# Substitutions in a minibinder against a YhcH/YjgK/YiaL family protein

The target is a YhcH/YjgK/YiaL family protein from Youngiibacter.

Target sequence: MIYDRLENIGNYPFEHPNLKKAVKYLIEEDILNHKEERFVIEEGELFVNLIENMQGRPEEKKYECHHDFVDIHITLEGLDYIRSTDESNLVVTTPYDREGDYLLGDCPGDEYAEAYIPRGCFALYLPKDAHMVNGTPKEPGRVRKFVMKVKVK

Starting minibinder: MTEAKMRAEIRKVARMVYEQMKAEGKGGEKHKEEMFKRVVKELARRYIFNPEYVPYIREVVASL

Computed backbone of the complex, before any changes:
């Protein structure tokens, strides 16, 4: 997974055409101040949704993994606590669902990275980057973020 | 997107898929698993798919 400031996203030399389009869009648009809740750049291939969640306890959350899409999470409000690990470290609890492009699992032990993603930063999850979101070890709060889906397979 | 908005979108997508399947001659009970799969696919291609809604999606599909 990649965690960085949104202003640095152009420094990543992605080769996939849809990732190039996603980076171009994020450079050219003032997404942090955008008022729309949904943007379709290419139907079914490249789109963004506004997500608002109340955080819970990390122990209550599953890791998700996608195979066909890259996720780009851009924090707008709050402090998004995340954990990420390789799919191979999961104990899968819901097998891969091709229609939904997801699987669910648990990461036993401590073989994960963690981060607090503030406003103006992004977390990018490649295929096989399992991620747990909407939890926090701190006082639970509300998180607003844009989630960009980028089809790469 | 709030839970209420997501539930409303699920109902819209399920109705759309149902009408398409009915036009294909697949409106009957034996096609409910295919309908469910098409609804999940449409939601995942349009929105951030949240697996916690799977029971609700199945409920909506079963009601059509």
């Amino acid at each position: 997974m990649i965690y960085d400031r949104l202003e640095n996203i152009g420094n990543y030399p992605f080769e996939h055409p849809n990732l190039k389009k996603a980076v171009k869009y994020l450079i050219e648009e003032d997404i942090l101040n955008h008022k729309e809740e949904r943007f379709v750049i290419e139907e079914g291939e490249l789109f963004v949704n506004l997500i608002e969640n109340m955080q819970g306890r990390p122990e209550e959350k599953k890791y998700e993994c996608h195979h066909d899409f890259v996720d780009i999470h851009i924090t707008l409000e709050g402090l998004d606590y995340i954990r990420s690990t390789d799919e191979s470290n999961l104990v899968v609890t819901t097998p891969y669902d091709r229609e939904g492009d997801y699987l669910l699992g648990d990461c036993p032990g401590d073989e994960y990275a963690e981060a607090y993603i503030p406003r103006g930063c992004f977390a990018l999850y490649l295929p096989k980057d399992a991620h747990m979101v909407n939890g926090t070890p701190k006082e639970p709060g509300r998180v607003r973020k844009f989630v960009m889906k980028v089809k790469v397979k | 997107m709030t839970e209420a908005k997501m539930r409303a979108e699920i109902r819209k997508v399920a109705r759309m898929v149902y009408e398409q399947m009915k036009a294909e001659g697949k409106g009957g009970e034996k096609h409910k698993e295919e309908m469910f799969k098409r609804v999940v696919k449409e939601l995942a291609r349009r929105y951030i798919f949240n697996p916690e809604y799977v029971p609700y999606i199945r409920e909506v599909v079963a009601s059509l």

All structures here are computed, and every binding outcome is a prediction drawn from them, not a measurement.

1. The complex formed by the target and the binder bearing K37M is predicted to be looser than with the template, which at this point is the starting design. The substitution replaces a positively charged lysine in the binder's second helix with a flexible, nonpolar methionine. Neither version has a reliable placement on the target, so no particular contact can account for the difference. Lys37 stays.

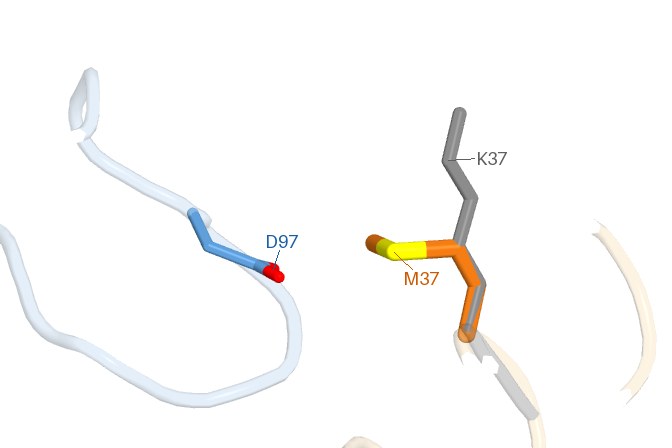
K37M near target Asp97, with the earlier binder laid onto the new pose; in all close-ups the old side chain is gray, the new one orange and the target's residues blue. These views use one predicted model apiece and draw its polar contacts as dashes; only those that persist from model to model count as bonds in the text.

2. Engineered into the template, V40T and F49Y loosen predicted binding. Each adds a hydroxyl group to a nonpolar site, the first in helix 2 and the second in the loop that follows it. The binder's position remains uncertain, and the effects of the two substitutions cannot be separated. Neither is kept.

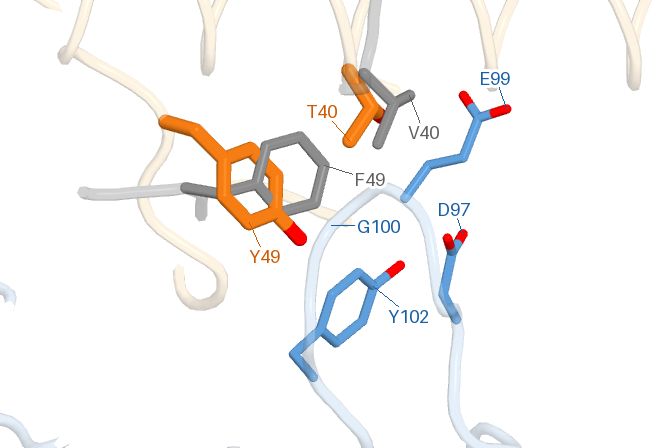
V40T and F49Y with target Asp97, Glu99, Gly100 and Tyr102.

3. The predicted outcome of F49K is a loss of binding. An aromatic ring in the binder's loop gives way to a flexible, charged chain. Lysine offers less flat surface for packing, but without a dependable model of either complex, that explanation is conjecture. Phe49 is retained.

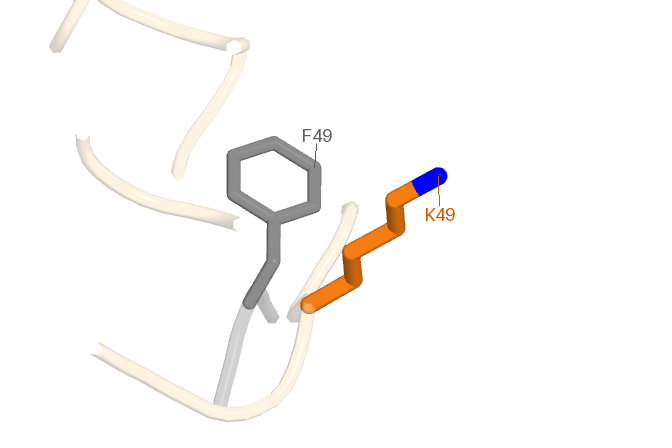
F49K, with the earlier binder laid onto the new pose and no target residue close enough to be drawn.

4. The P51D candidate is expected to be a worse binder than the template. Proline restricts the backbone of this loop, whereas aspartate allows more motion and adds a negative charge. Either change could matter, but the binding geometry is too uncertain to tell. Pro51 remains.

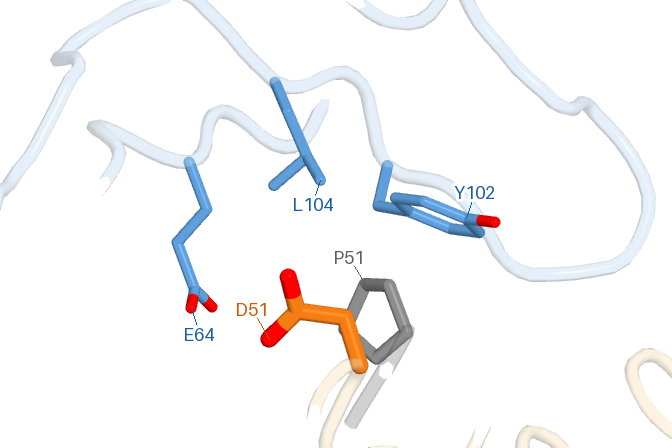
P51D with target Glu64, Tyr102 and Leu104.

5. With I48R, the modelled complex is looser than with the template. A branched hydrocarbon in the same loop becomes a long, positively charged side chain. Arginine can form salt bridges and hydrogen bonds, yet the binder still finds no well-defined place on the target, and the substitution is dropped.

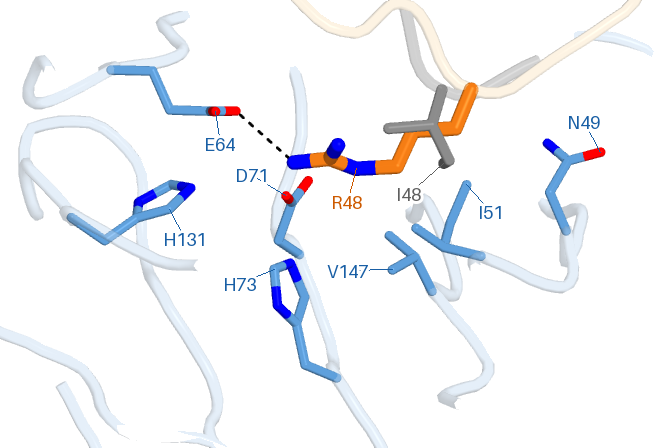
I48R among target residues including Asn49, Ile51, Glu64 and Asp71.

6. Introducing K37E and F49L together weakens predicted binding. The first reverses a charge on helix 2, and the second keeps the loop position hydrophobic while removing its ring. No trustworthy contacts are available to apportion the loss, and the template is unchanged.

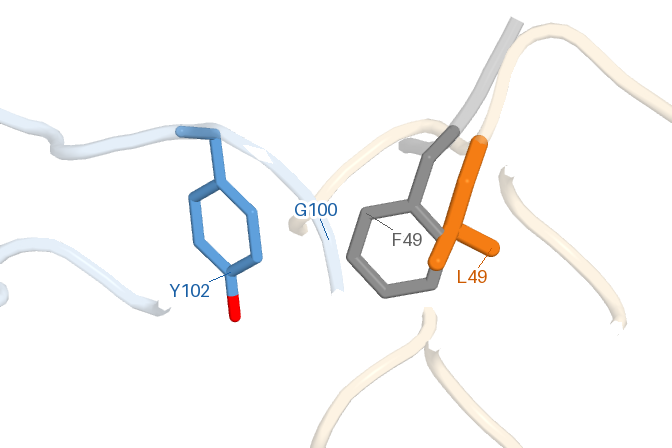
F49L with target Gly100 and Tyr102.

7. The computed result of V40F with K41D is a loss of binding. These neighbors on helix 2 acquire a bulky ring and a reversed charge, respectively. The placement of the binder is again unresolved, so neither bulk nor charge can be singled out. Both substitutions are discarded.

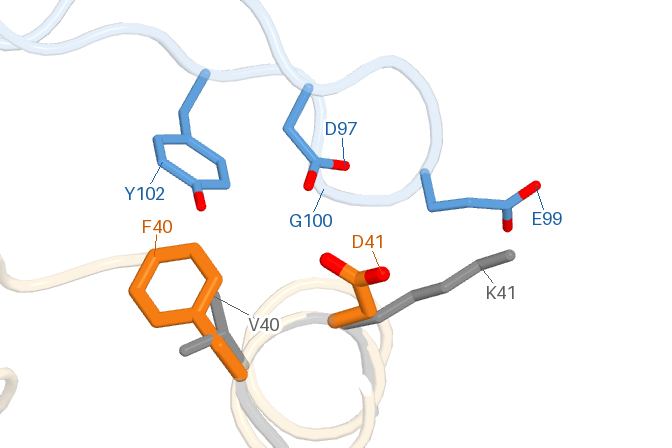
V40F and K41D near target Asp97, Glu99, Gly100 and Tyr102, with the earlier binder laid onto the new pose.

8. The A44R candidate is predicted to be a far better binder than the template. With alanine at this helix 2 position, the binder has no settled orientation. With arginine it has one, in which Arg44 hydrogen-bonds to the backbone of target Arg98 and Glu99 and packs against Glu99 and Gly100. A methyl group cannot make such bonds, so the new hydrogen-bond donors plausibly anchor the helix to this target loop. In the same model, the binder's own loop, including Tyr47, Ile48, Phe49 and Pro51, also rests against the target. This candidate becomes the template.

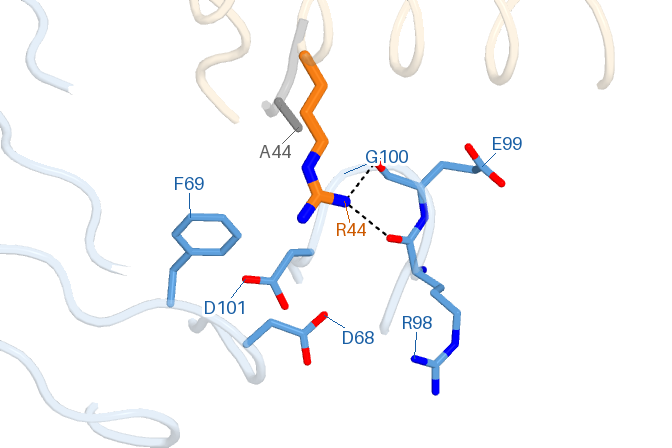
A44R with the target segment Arg98 to Asp101 and nearby Asp68 and Phe69.

9. The complex bearing V40L and R44S is predicted to be much looser than with the template. In the template, binder Val40 packs against target Glu99, while Arg44 bonds to the backbone of the same loop. The candidate enlarges the first side chain and shortens the second, and the defined binding geometry disappears. Leucine may fit poorly, serine may fail to stand in for arginine, or both; this pair alone cannot decide. The template stands.

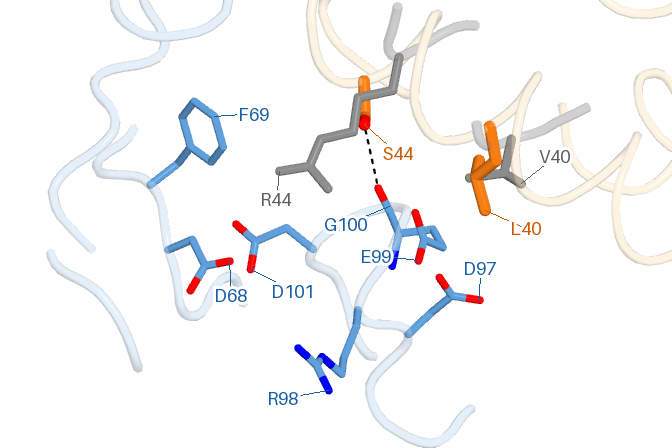
V40L and R44S with the target segment Asp97 to Asp101.

10. Engineered into the template, I48E and P51W greatly loosen predicted binding. Binder Ile48 ordinarily lies against target Arg38, and Pro51 against target Glu64 and Tyr102. A glutamate might in principle pair with that arginine, but the candidate has no reliable docked position. Lost nonpolar packing at 48 and an oversized ring at 51 are both possible causes. Neither substitution is carried forward.

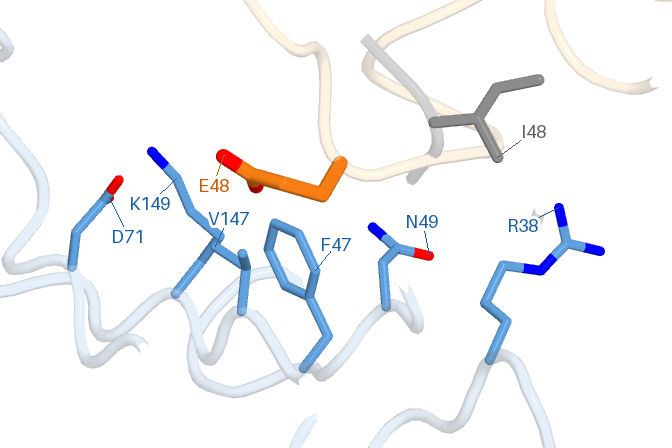
I48E with target residues including Arg38, Phe47 and Asn49, the variant laid onto the earlier design's pose.

11. The predicted outcome of R44H with F49N is a large loss of binding. Histidine is shorter and more rigid than arginine and may not reproduce its bonds to the target backbone. Asparagine removes the ring with which binder Phe49 covers target Gly100 and Tyr102. Two contacts with one target loop are thus altered at once, and the model no longer places the binder with confidence. Arg44 and Phe49 stay.

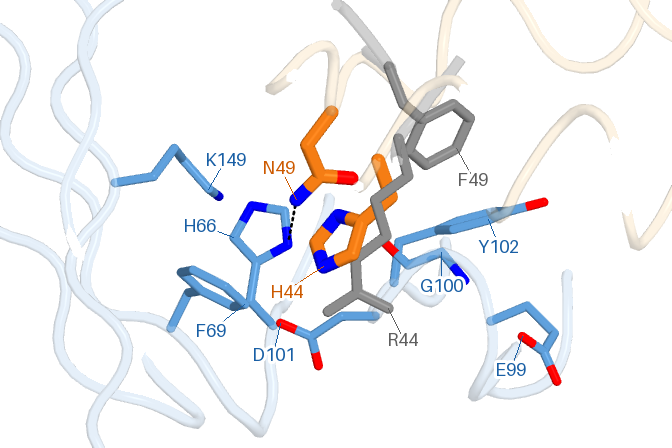
R44H and F49N with target residues including Glu99, Gly100, Asp101 and Tyr102.

12. The candidate with F36H and Y47F is expected to bind less well than the template. Binder Phe36, in helix 2, only grazes target Asp97 and Tyr102, and histidine grazes Tyr102 alone. At binder position 47, phenylalanine preserves the packing on target Val40, Gly44 and Phe47 and the main-chain hydrogen bond to target Asn49. Lacking the hydroxyl, however, it loses the hydrogen bonds to target Glu43 and the Gly44 backbone. Binder Thr2 also loses contact with target Glu52. The missing hydroxyl is a reasonable suspect, although Y47F is not tested alone. The pair is rejected.

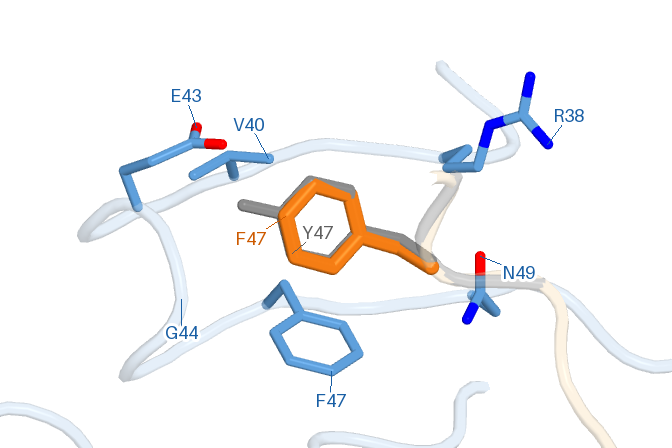
Y47F with target Arg38, Val40, Glu43, Gly44, Phe47 and Asn49.

13. With P51G, the modelled complex is looser than with the template. Glycine makes a main-chain hydrogen bond to target Glu64 but gives up the proline ring's packing on Glu64 and Tyr102. It also frees the binder's backbone, which generally raises the cost of holding a loop in one shape. The new bond apparently does not repay these losses, and Pro51 is kept.

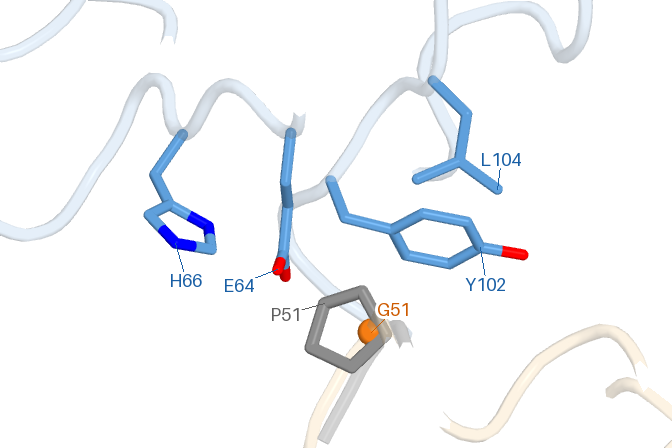
P51G with target Glu64, His66, Tyr102 and Leu104.

14. Combining R44A with F49Y sharply weakens predicted binding. Alanine cannot supply the hydrogen bonds from binder Arg44 to the backbone of target Arg98 and Glu99, and tyrosine adds a polar group to the ring that packs on target Gly100 and Tyr102. The binder's placement becomes uncertain again. Since the starting design behaves the same way with Ala44, the reversion may be sufficient explanation, leaving the effect of tyrosine unknown. The template is retained.

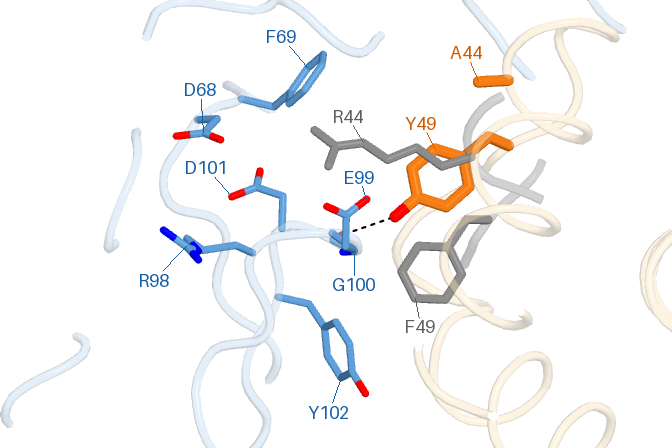
R44A and F49Y with target residues including Arg98, Glu99, Gly100 and Tyr102.

15. The predicted outcome of N50D with P55E is a gain in binding. In the binder's loop, Asn50 makes only marginal contact with target Ile51 and Glu64, and Asp50 brings a negative charge close to that glutamate. Binder Glu52 also comes near target Glu64 and loses a hydrogen bond to target Asn134. Position 55, in helix 3, has no consistent target contact with either side chain. These contacts do not explain the gain, since neighboring like charges normally repel. An effect on the binder's own conformation is possible, but neither substitution can be credited individually. Both enter the template.

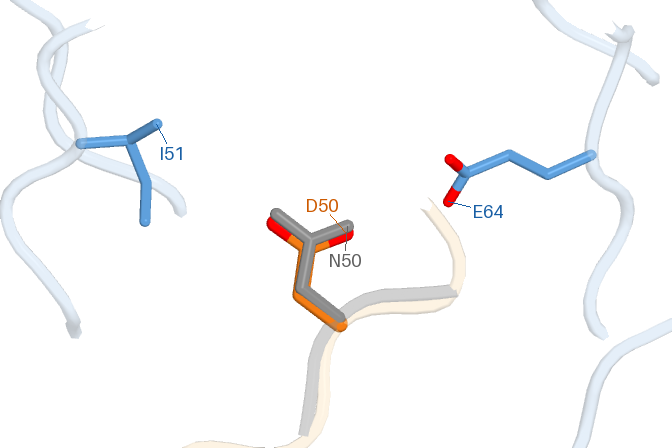
N50D with target Ile51 and Glu64.

16. The R44S candidate is predicted to be a better binder than the template. Serine gives up arginine's bond to the backbone of target Arg98 and its packing on Glu99 and Gly100, but keeps a hydrogen bond to the Glu99 backbone. Elsewhere, binder Tyr53 gains a hydrogen bond to target Asn53. A small donor thus appears sufficient at position 44 and may let the binder settle slightly differently. The loss in candidate 9 could reflect V40L, or serine could depend on the substitutions since added at 50 and 55. Ser44 joins the template.

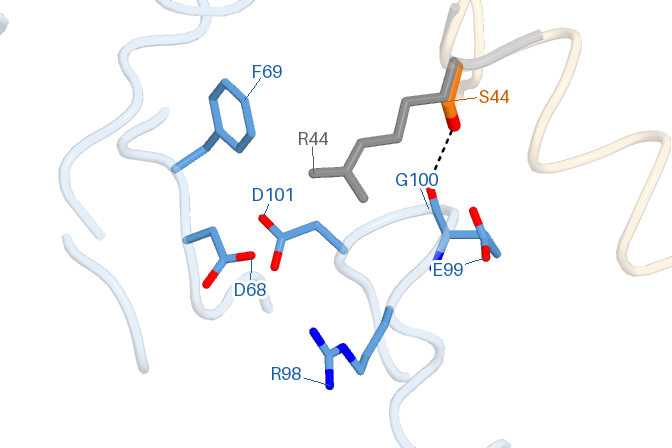
R44S with the target segment Arg98 to Asp101 and nearby Asp68 and Phe69.

17. The complex bearing P51N is predicted to be much looser than with the template. Asparagine maintains the packing on target Glu64 and Tyr102, reaches Leu104 and adds a hydrogen bond to Glu64, while binder Asp50 no longer lies close to that glutamate. These changes look favorable and do not account for the loss. Together with the aspartate, tryptophan and glycine candidates, the result suggests that proline matters for the shape it imposes on the binder's loop. Pro51 stays.

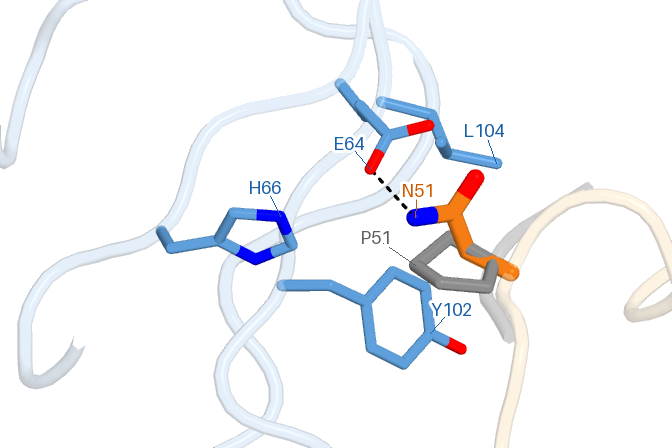
P51N with target Glu64, His66, Tyr102 and Leu104.

The best design is candidate 16, which differs from the start by A44S, N50D and P55E. It is predicted to bind far better than the starting design, and its interface is modelled with confidence.

Final sequence: MTEAKMRAEIRKVARMVYEQMKAEGKGGEKHKEEMFKRVVKELSRRYIFDPEYVEYIREVVASL

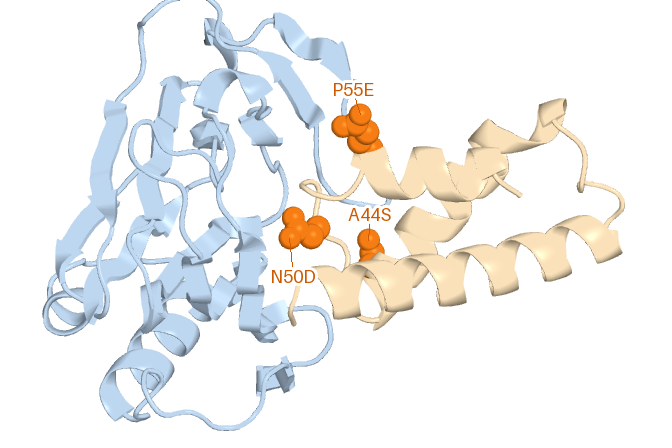
The whole final complex, with the target in pale blue, the binder in pale orange and the side chains that differ from the start as orange spheres.

The predictions favor a binder that holds the target loop around Glu99 with helix 2 and lays the following loop across neighboring strands. Position 44 does best with a side chain that donates a hydrogen bond to the backbone of target Glu99: arginine serves, serine serves better alongside Asp50 and Glu55, and alanine is best avoided. Beside it, binder Val40 and Lys41 pack on target Glu99, and Lys37 forms a salt bridge with target Asp97. Candidates that reverse these charges or enlarge Val40 fare worse, though each carries a second substitution.

In the binder's loop, the favored residues are tyrosine at 47, with its hydroxyl bonded to target Glu43 and Gly44; isoleucine at 48, against target Arg38; phenylalanine at 49, over target Gly100 and Tyr102; and proline at 51, against target Glu64 and Tyr102. Charged replacements at 48 and 49 are disfavored, as is every tested replacement of Pro51, even those that add a hydrogen bond. The acidic pair at 50 and 55 is favored for reasons the contacts leave open.

Further contacts appear in the final model at positions that no substitution tests. Binder Met1 makes main-chain hydrogen bonds with target Leu50 and Glu52, and Thr2 packs on that glutamate. Binder Glu52 pairs with target Lys61, Tyr53 bonds to target Asn53, and Val54 rests on target Tyr102 and Leu104.